The binder covers a patch of large ribosomal subunit protein eL22 built from loops, helical stretches and a little strand, where aromatic and aliphatic side chains lie among acidic ones. It is a 65-residue minibinder with three helices. The structures here are modelled, and every effect on binding is a prediction drawn from them, not a measurement.

Target sequence: MAVKPVSTPKAAKRVFKIDCSLPLGDSIFDMDNFQQYIASRIKVNGKTANLGEDIVVEADGDFLNVTTTIAFSKRYLKYLTKKFLKKNNFRDYMRVSATGSYTYTIKYFDLEGGDEEFEGEEEEN

Starting binder: QERRIRRRFRRFLRELRRSRSVAEVRRLNAEYAAFFKQSTLPLATKALVLTVLKSKRRMRELEAQ

A model of the two together, with the target as the first chain:
Amino acid sequence: MAVKPVSTPKAAKRVFKIDCSLPLGDSIFDMDNFQQYIASRIKVNGKTANLGEDIVVEADGDFLNVTTTIAFSKRYLKYLTKKFLKKNNFRDYMRVSATGSYTYTIKYFDLEGGDEEFEGEEEEN
Amino acid sequence: QERRIRRRFRRFLRELRRSRSVAEVRRLNAEYAAFFKQSTLPLATKALVLTVLKSKRRMRELEAQ
Repeated sequence: MAVKPVSTPKAAKRVFKIDCSLPLGDSIFDMDNFQQYIASRIKVNGKTANLGEDIVVEADGDFLNVTTTIAFSKRYLKYLTKKFLKKNNFRDYMRVSATGSYTYTIKYFDLEGGDEEFEGEEEEN
Repeated sequence: QERRIRRRFRRFLRELRRSRSVAEVRRLNAEYAAFFKQSTLPLATKALVLTVLKSKRRMRELEAQ
């Protein structure tokens, strides 16, 4: 009869990557802000700010790398990335696309038109 | 105020249409993107993204000449 531990079990080392080359190259957001957000929001054992040695969040050029030695899902990383985009009002303009087994890429939506909101005059009372 | 954002974006569009080199477009993009990044209003974020995307399109047009 096997009893499973309640603690976070170790898993094979994995490196998840988020390719931020487009928004960084275009100066849309700052890698330090993105890195800080992801690192602060990942939950381990139901708690944020609990990464220890099990999860390492590091910038590597235009990529944000999340290195894990515990169970961690690629989909969870997508969720957190989308939350970052929403917090910063980018969600309507950017999407998070799976571009590899352990890789997401941040891409722009195709924005047809969009100029109309900026046309015209407003009169002051 | 959104009025300032609209006015600045309209100016960006006018200057972009007049641009004649990739270097000029890069300079315009840097200037206007910096302005829009100063605001947290959703309209400013839209203007920022449109500035970037329209600058990229204009640079492609100029390179194709």

Each design edits the working design, the best so far, and is compared with it.

## Design 1: R6N, R10M, L43V, L48I

In binder helix 1, Arg6 and Arg10 hydrogen-bond to the backbone of target Glu117 and Phe118, respectively. In helix 3, Leu43 touches those same target residues and Leu48 touches Ile28. According to the prediction, this variant binds worse than the working design and is dropped.

Binder Asn6 and Met10 touch target Phe118 but make neither hydrogen bond, Val43 no longer reaches Glu117, and Ile48 still meets Ile28. Losing two positive charges beside an acidic stretch may matter, though no edit is isolated.

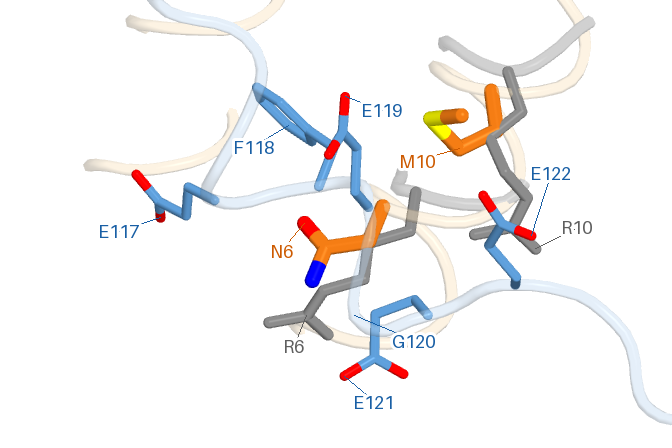
R10M and R6N near target Glu117 to Glu122, with old side chains gray, new ones orange and target residues blue. The close-ups each come from a single predicted structure, whose polar contacts are dashed; a bond that most other predictions lack is treated as absent in the text.

## Design 2: Q1N

Gln1, at the binder's N-terminus, has no steady target contact. With Q1N in place, the target is predicted to be engaged about as well as before. Asn1 makes no steady contact either, which probably explains the indifference. Gln1 stays.

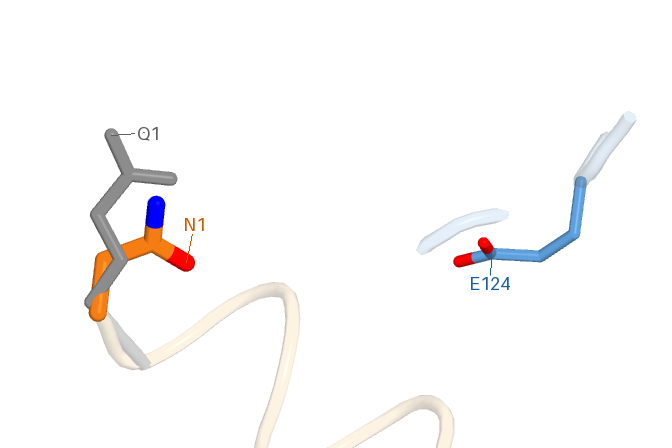
Q1N with target Glu124.

## Design 3: T45G

Thr45, early in binder helix 3, rests against target Asn89, Phe90 and Tyr93. Per the run, T45G appears to compromise predicted binding, so it is not kept. Gly45 only grazes those residues. Binder Leu48 gains contact with target Phe90, but in this setting that apparently does not repay the lost side chain.

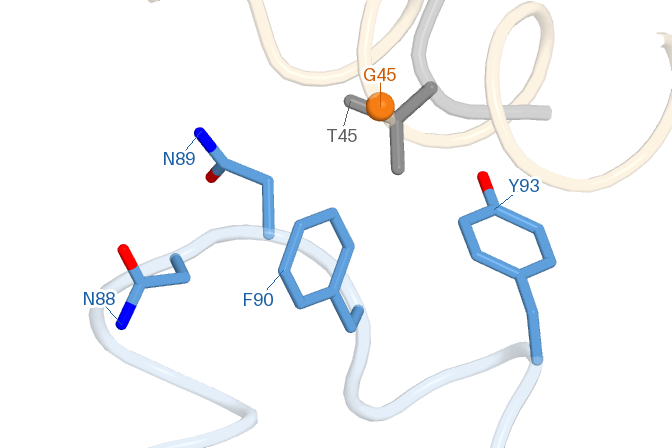
T45G near target Asn89, Phe90 and Tyr93.

## Design 4: Y32H, A33K, T45G, L50F

Tyr32 and Ala33, in binder helix 2, have no steady target contact. In helix 3, Thr45 meets target Asn89, Phe90 and Tyr93, while Leu50 meets Leu111 and Phe118. The combination is likely a large improvement in predicted binding, and it becomes the working design.

Binder Phe50 spreads across target Tyr93, Leu111, Gly114 and Asp115, Lys33 hydrogen-bonds to the backbone of Asp26, and His32 makes no steady contact. Gly45 is again scarcely in touch, but binder Thr40 and Leu41 now make backbone hydrogen bonds to target Asn89, which Pro42 also contacts. Glycine may let this loop approach when the other edits are present, although this design cannot apportion credit.

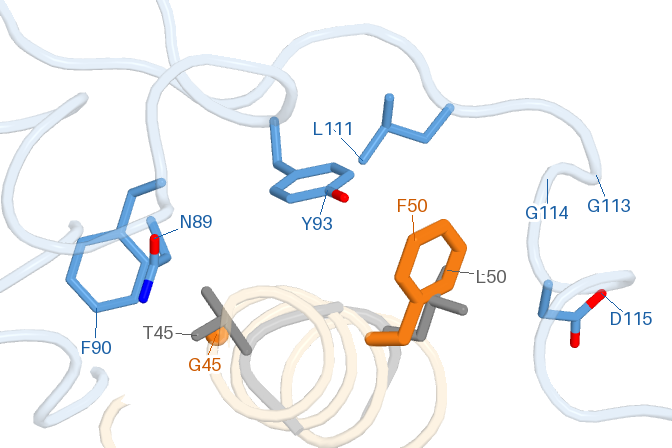
L50F and T45G near target Asn89, Phe90, Tyr93, Leu111, Gly114 and Asp115.

## Design 5: L48F

Leu48, in binder helix 3, now lies against target Ile28 and Phe90. The binder bearing L48F falls far short of the working design in predicted binding and is discarded.

Phe48 keeps both partners, but binder Lys37 loses its hydrogen bond to target Ser27, and binder Leu41 and Pro42 let go of target Asn89. The ring is probably too bulky here and nudges its neighbours away.

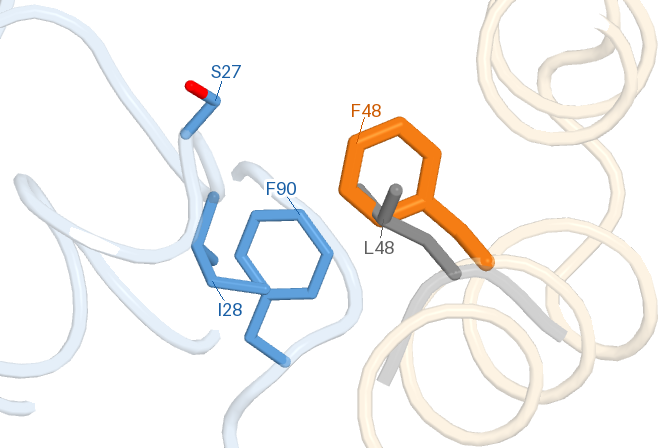
L48F near target Ser27, Ile28 and Phe90.

## Design 6: L43F

Leu43, near the start of binder helix 3, touches target Glu117 and Phe118. According to the prediction, the L43F variant binds far worse, so leucine stays.

Phe43 touches the same pair, while the backbone hydrogen bond from binder Leu41 to target Asn89 disappears. The ring may disturb the preceding loop, but the contacts hardly explain so large a drop.

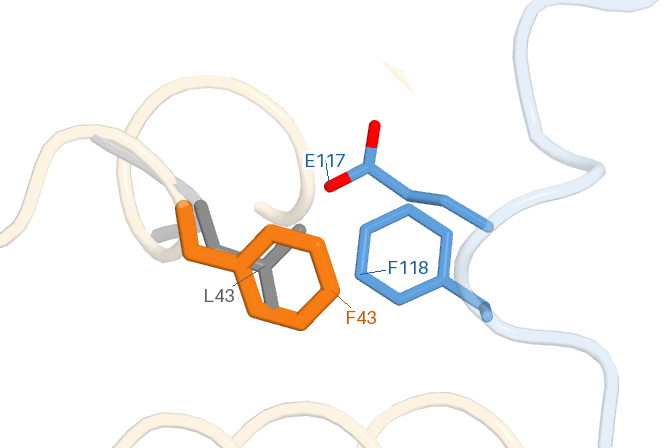
L43F beside target Glu117 and Phe118.

## Design 7: F50L

This edit restores the original leucine in binder helix 3, where Phe50 covers target Tyr93, Leu111, Gly114 and Asp115. With F50L in place, modelled engagement is far weaker, and Phe50 is retained.

Leu50 reaches only target Tyr93 and Phe118, and binder Leu41 again loses its bond to target Asn89. This isolates Phe50 as an important part of the working design, probably because its broad ring fills a space that leucine cannot.

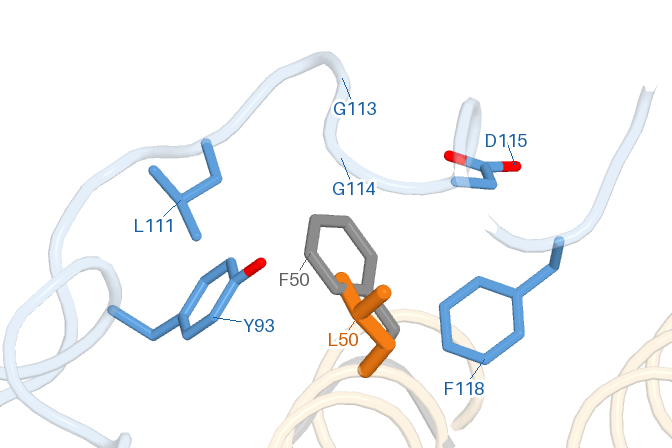
F50L among target Tyr93, Leu111, Gly114, Asp115 and Phe118.

## Design 8: L48I

Binder Leu48, against target Ile28 and Phe90 in the working design, becomes its beta-branched isomer. Per the run, L48I appears to boost predicted binding, and it is carried forward.

Ile48 touches only target Phe90, while binder Phe50 adds target Phe118 to its partners. A shorter reach at position 48 may let helix 3 settle better, which also fits the predicted penalty for phenylalanine there. The same edit appears in design 1, but with other edits and on a different background.

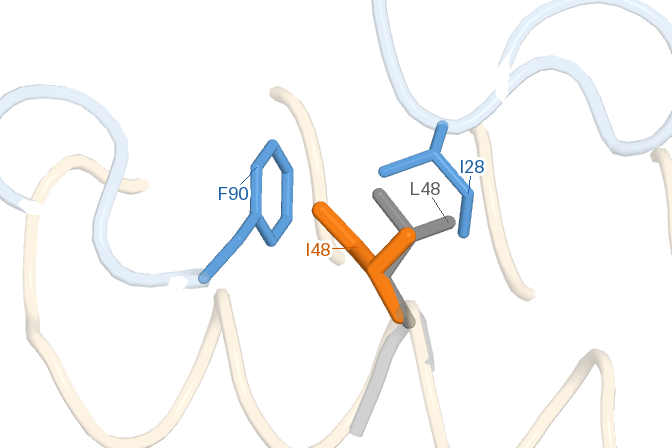
L48I near target Ile28 and Phe90.

## Design 9: R3A, L13A, L41A, K46E

In binder helix 1, Arg3 brushes target Glu123 and Leu13 brushes Asp115. The binder's loop residue Leu41 makes a backbone hydrogen bond to target Asn89. Lys46, in helix 3, lies against target Tyr93 and Phe118, hydrogen-bonds to the Gly114 backbone and forms a salt bridge with Glu117. This set is likely a large setback for predicted binding and is not adopted.

Binder Glu46 hydrogen-bonds to target Tyr93 but loses the links to Gly114 and Glu117. Ala13 touches target Glu119, Ala3 and Ala41 have no steady contact, and both loop bonds to Asn89 vanish. Charge reversal beside Glu117 is a plausible cause, though not an isolated one.

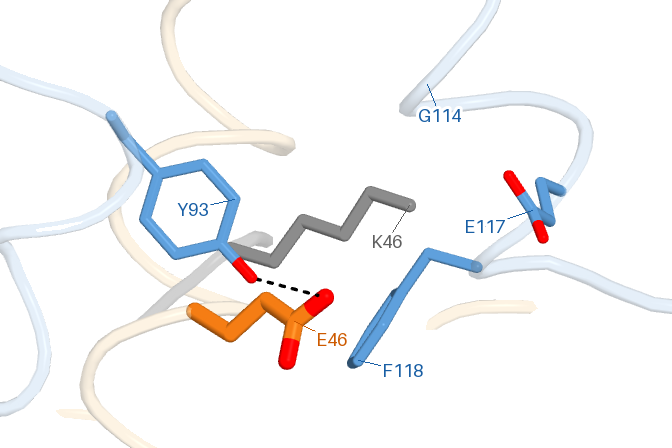
K46E near target Tyr93, Gly114, Glu117 and Phe118.

## Design 10: K46Y

Here binder Lys46 changes alone, with its links to target Tyr93, Gly114, Glu117 and Phe118 at stake. The binder bearing K46Y is predicted to underperform the working design by a wide margin, so lysine stays.

Tyr46 touches target Tyr93, Glu117 and Phe118 and hydrogen-bonds to Asp92, but the salt bridge and the Gly114 bond are gone. Lysine probably suits this spot because it combines a hydrocarbon stem for the rings with a charged tip for the acid.

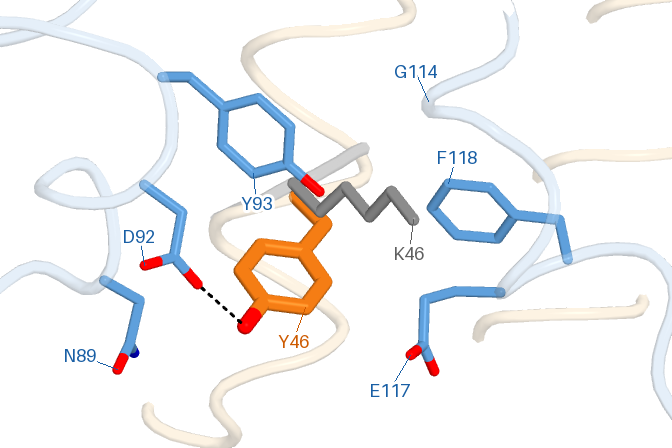
K46Y near target Asp92, Tyr93, Gly114, Glu117 and Phe118.

## Design 11: R6F

Arg6, in binder helix 1, hydrogen-bonds to the backbone of target Glu117 and leans on Phe118. According to the prediction, the R6F variant binds much like the working design, which keeps Arg6.

Phe6 touches both residues without the hydrogen bond. Binder Arg7 and Arg10 gain packing against target Glu122, while Phe50 loses target Phe118. The gains and losses may roughly cancel.

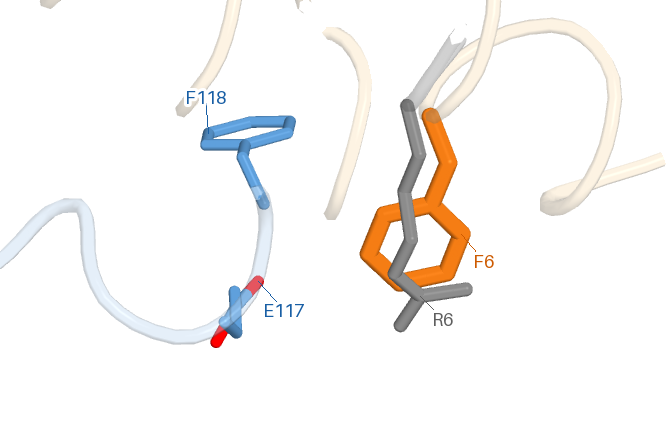
R6F beside target Glu117 and Phe118.

## Design 12: F9L, K33E, K37G, L53R

Phe9, in binder helix 1, touches target Phe118. In helix 2, Lys33 and Lys37 hydrogen-bond to the backbone of target Asp26 and Ser27, and in helix 3 Leu53 meets Tyr108 and Leu111. With these edits in place, predicted engagement is far poorer, and they are rejected.

The variant cannot be placed reliably, so its contacts are unknown. An acid near target Asp26 and a charge at a hydrophobic contact are both plausible liabilities.

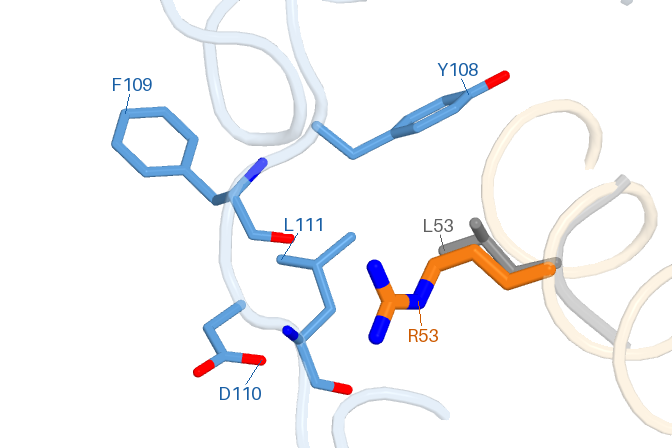
L53R near target Tyr108 and Leu111, with the variant laid onto the earlier pose.

## Design 13: K37D, K46A, V52I, L53F

Binder Lys37 bonds to the target's Ser27 backbone, and Lys46 bridges to Glu117. Further along helix 3, Val52 touches target Asp26 and Ile28, and Leu53 touches Tyr108 and Leu111. Per the run, these edits appear to compromise predicted binding severely, and none is kept.

The binder adopts a different pose. Its Asp37 and Ile52 have no steady contact, Ala46 meets target Asn89 and Tyr93, and Phe53 lies against Asp26, Ile28 and Tyr108. Removing two lysine anchors may be what lets it shift.

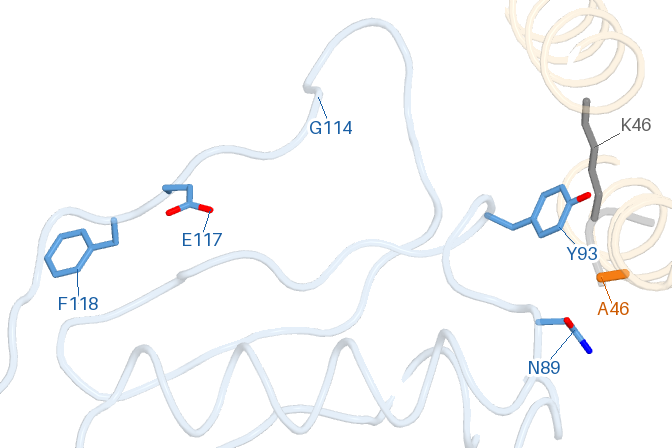
K46A near target Asn89, Tyr93, Gly114, Glu117 and Phe118.

## Design 14: Q1N, G45T, I48L, F50M

Binder Gln1 has no steady contact. In helix 3, Gly45 grazes target Asn89, Phe90 and Tyr93, Ile48 touches Phe90, and Phe50 spans Tyr93, Leu111, Gly114, Asp115 and Phe118. The set is likely a major setback in modelled binding and is dropped.

Binder Asn1 stays free, Thr45 rests on target Asn89 and Phe90, Leu48 returns to Ile28, and Met50 retains only Leu111 and Gly114. Both loop bonds to Asn89 are lost, consistent with threonine holding the loop away, though the changes at 48 and 50 could also explain the drop.

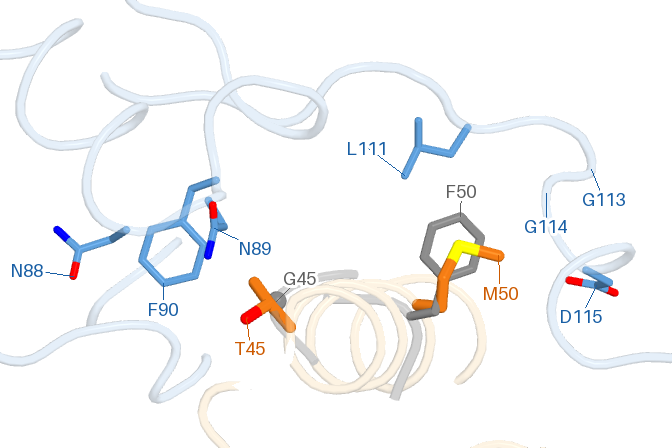
F50M and G45T near target Asn89, Phe90, Leu111, Gly114 and Asp115.

## Design 15: K33Q, K37N, V52K, K56Y

All four binder positions face one target segment. Lys33 and Lys37 of helix 2 bond to the backbone of Asp26 and Ser27, while in helix 3 Val52 touches Asp26 and Ile28, and Lys56 forms a salt bridge with Asp26. The binder bearing these edits trails the working design badly in predicted binding and is set aside.

No dependable pose emerges. Removing three lysines and placing a charge against target Ile28 may undo this side of the interface.

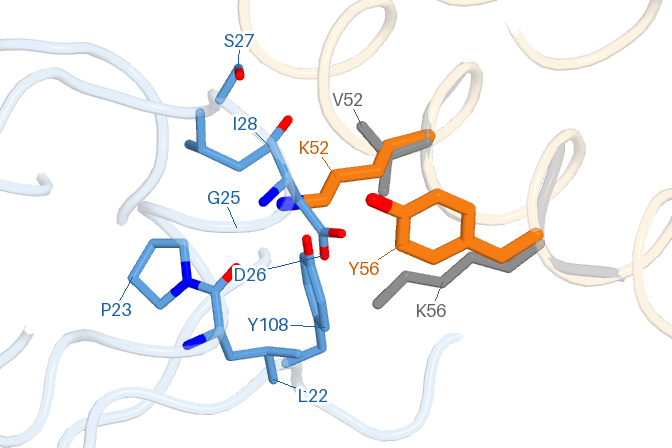
K56Y and V52K near target Asp26, Ser27 and Ile28, with the variant laid onto the earlier pose.

## Design 16: F9L, R10A, K37A, L53M

In binder helix 1, Phe9 touches target Phe118, and Arg10 bonds to that residue's backbone and pairs with Glu122. Binder Lys37 bonds to target Ser27, and Leu53 meets Tyr108 and Leu111. According to the prediction, this variant binds far worse, so the working design stands.

Its placement is too uncertain to assign contacts. The alanines remove polar anchors on two helices, which may matter more than the milder hydrophobic swaps.

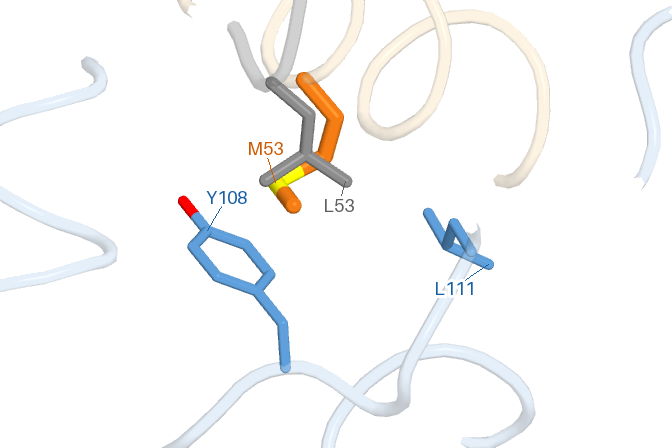
L53M near target Tyr108 and Leu111.

## Design 17: K33Y, K46T, V52N, K56I

Binder Lys33, Val52 and Lys56 all contact target Asp26, while Lys46 reaches Tyr93, Gly114, Glu117 and Phe118. With these edits in place, the target is predicted to be engaged far less well, and they are not kept.

The pose changes. Binder Thr46 lies against target Phe90 and Tyr93, and Tyr33, Asn52 and Ile56 have no steady contact. Losing both salt bridges together probably contributes.

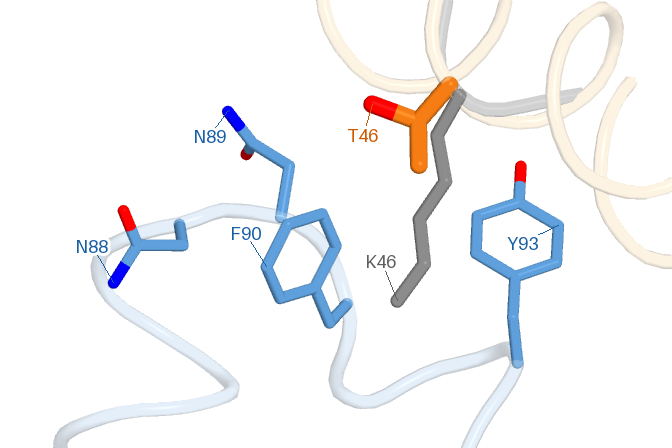
K46T near target Asn89, Phe90 and Tyr93, with the old binder laid onto the new pose.

## The best design

Design 8 is the best overall, carrying Y32H, A33K, T45G, L48I and L50F. It is predicted to bind far better than the starting binder, with a confidently modelled interface.

Final binder: QERRIRRRFRRFLRELRRSRSVAEVRRLNAEHKAFFKQSTLPLAGKAIVFTVLKSKRRMRELEAQ

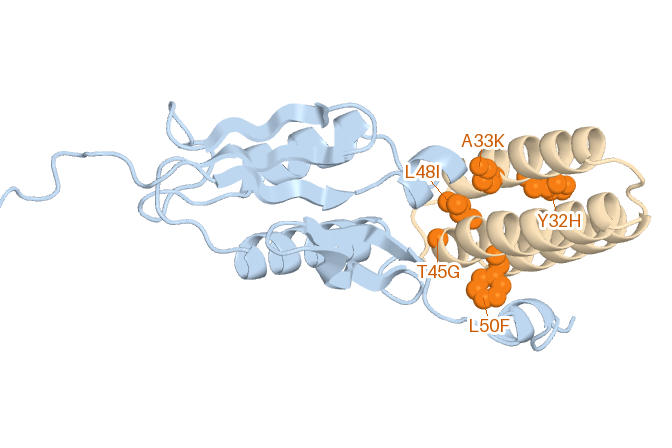
The final complex, with the target pale blue, the binder pale orange and side chains that differ from the start as orange spheres.

## What the target wants

The predictions favor an interface centred on binder helix 3. Single edits support phenylalanine at 50, among target Tyr93, Leu111 and Phe118; lysine at 46, paired with target Glu117; and isoleucine at 48, against target Phe90. Glycine at 45 accompanies binder backbone bonds from positions 40 and 41 to target Asn89, but it is unfavorable when introduced alone into the starting binder.

Evidence from grouped edits, which is less specific, favors keeping binder Phe9, Val52 and Leu53 hydrophobic, Lys33, Lys37 and Lys56 facing target Asp26 and Ser27, and Arg10 facing target Glu122. Binder position 1 tolerates asparagine, and position 6 phenylalanine. The predictions argue against phenylalanine at 43 or 48, a smaller side chain at 50, replacing Lys46, and stripping several positive charges from a binder that faces so acidic a surface.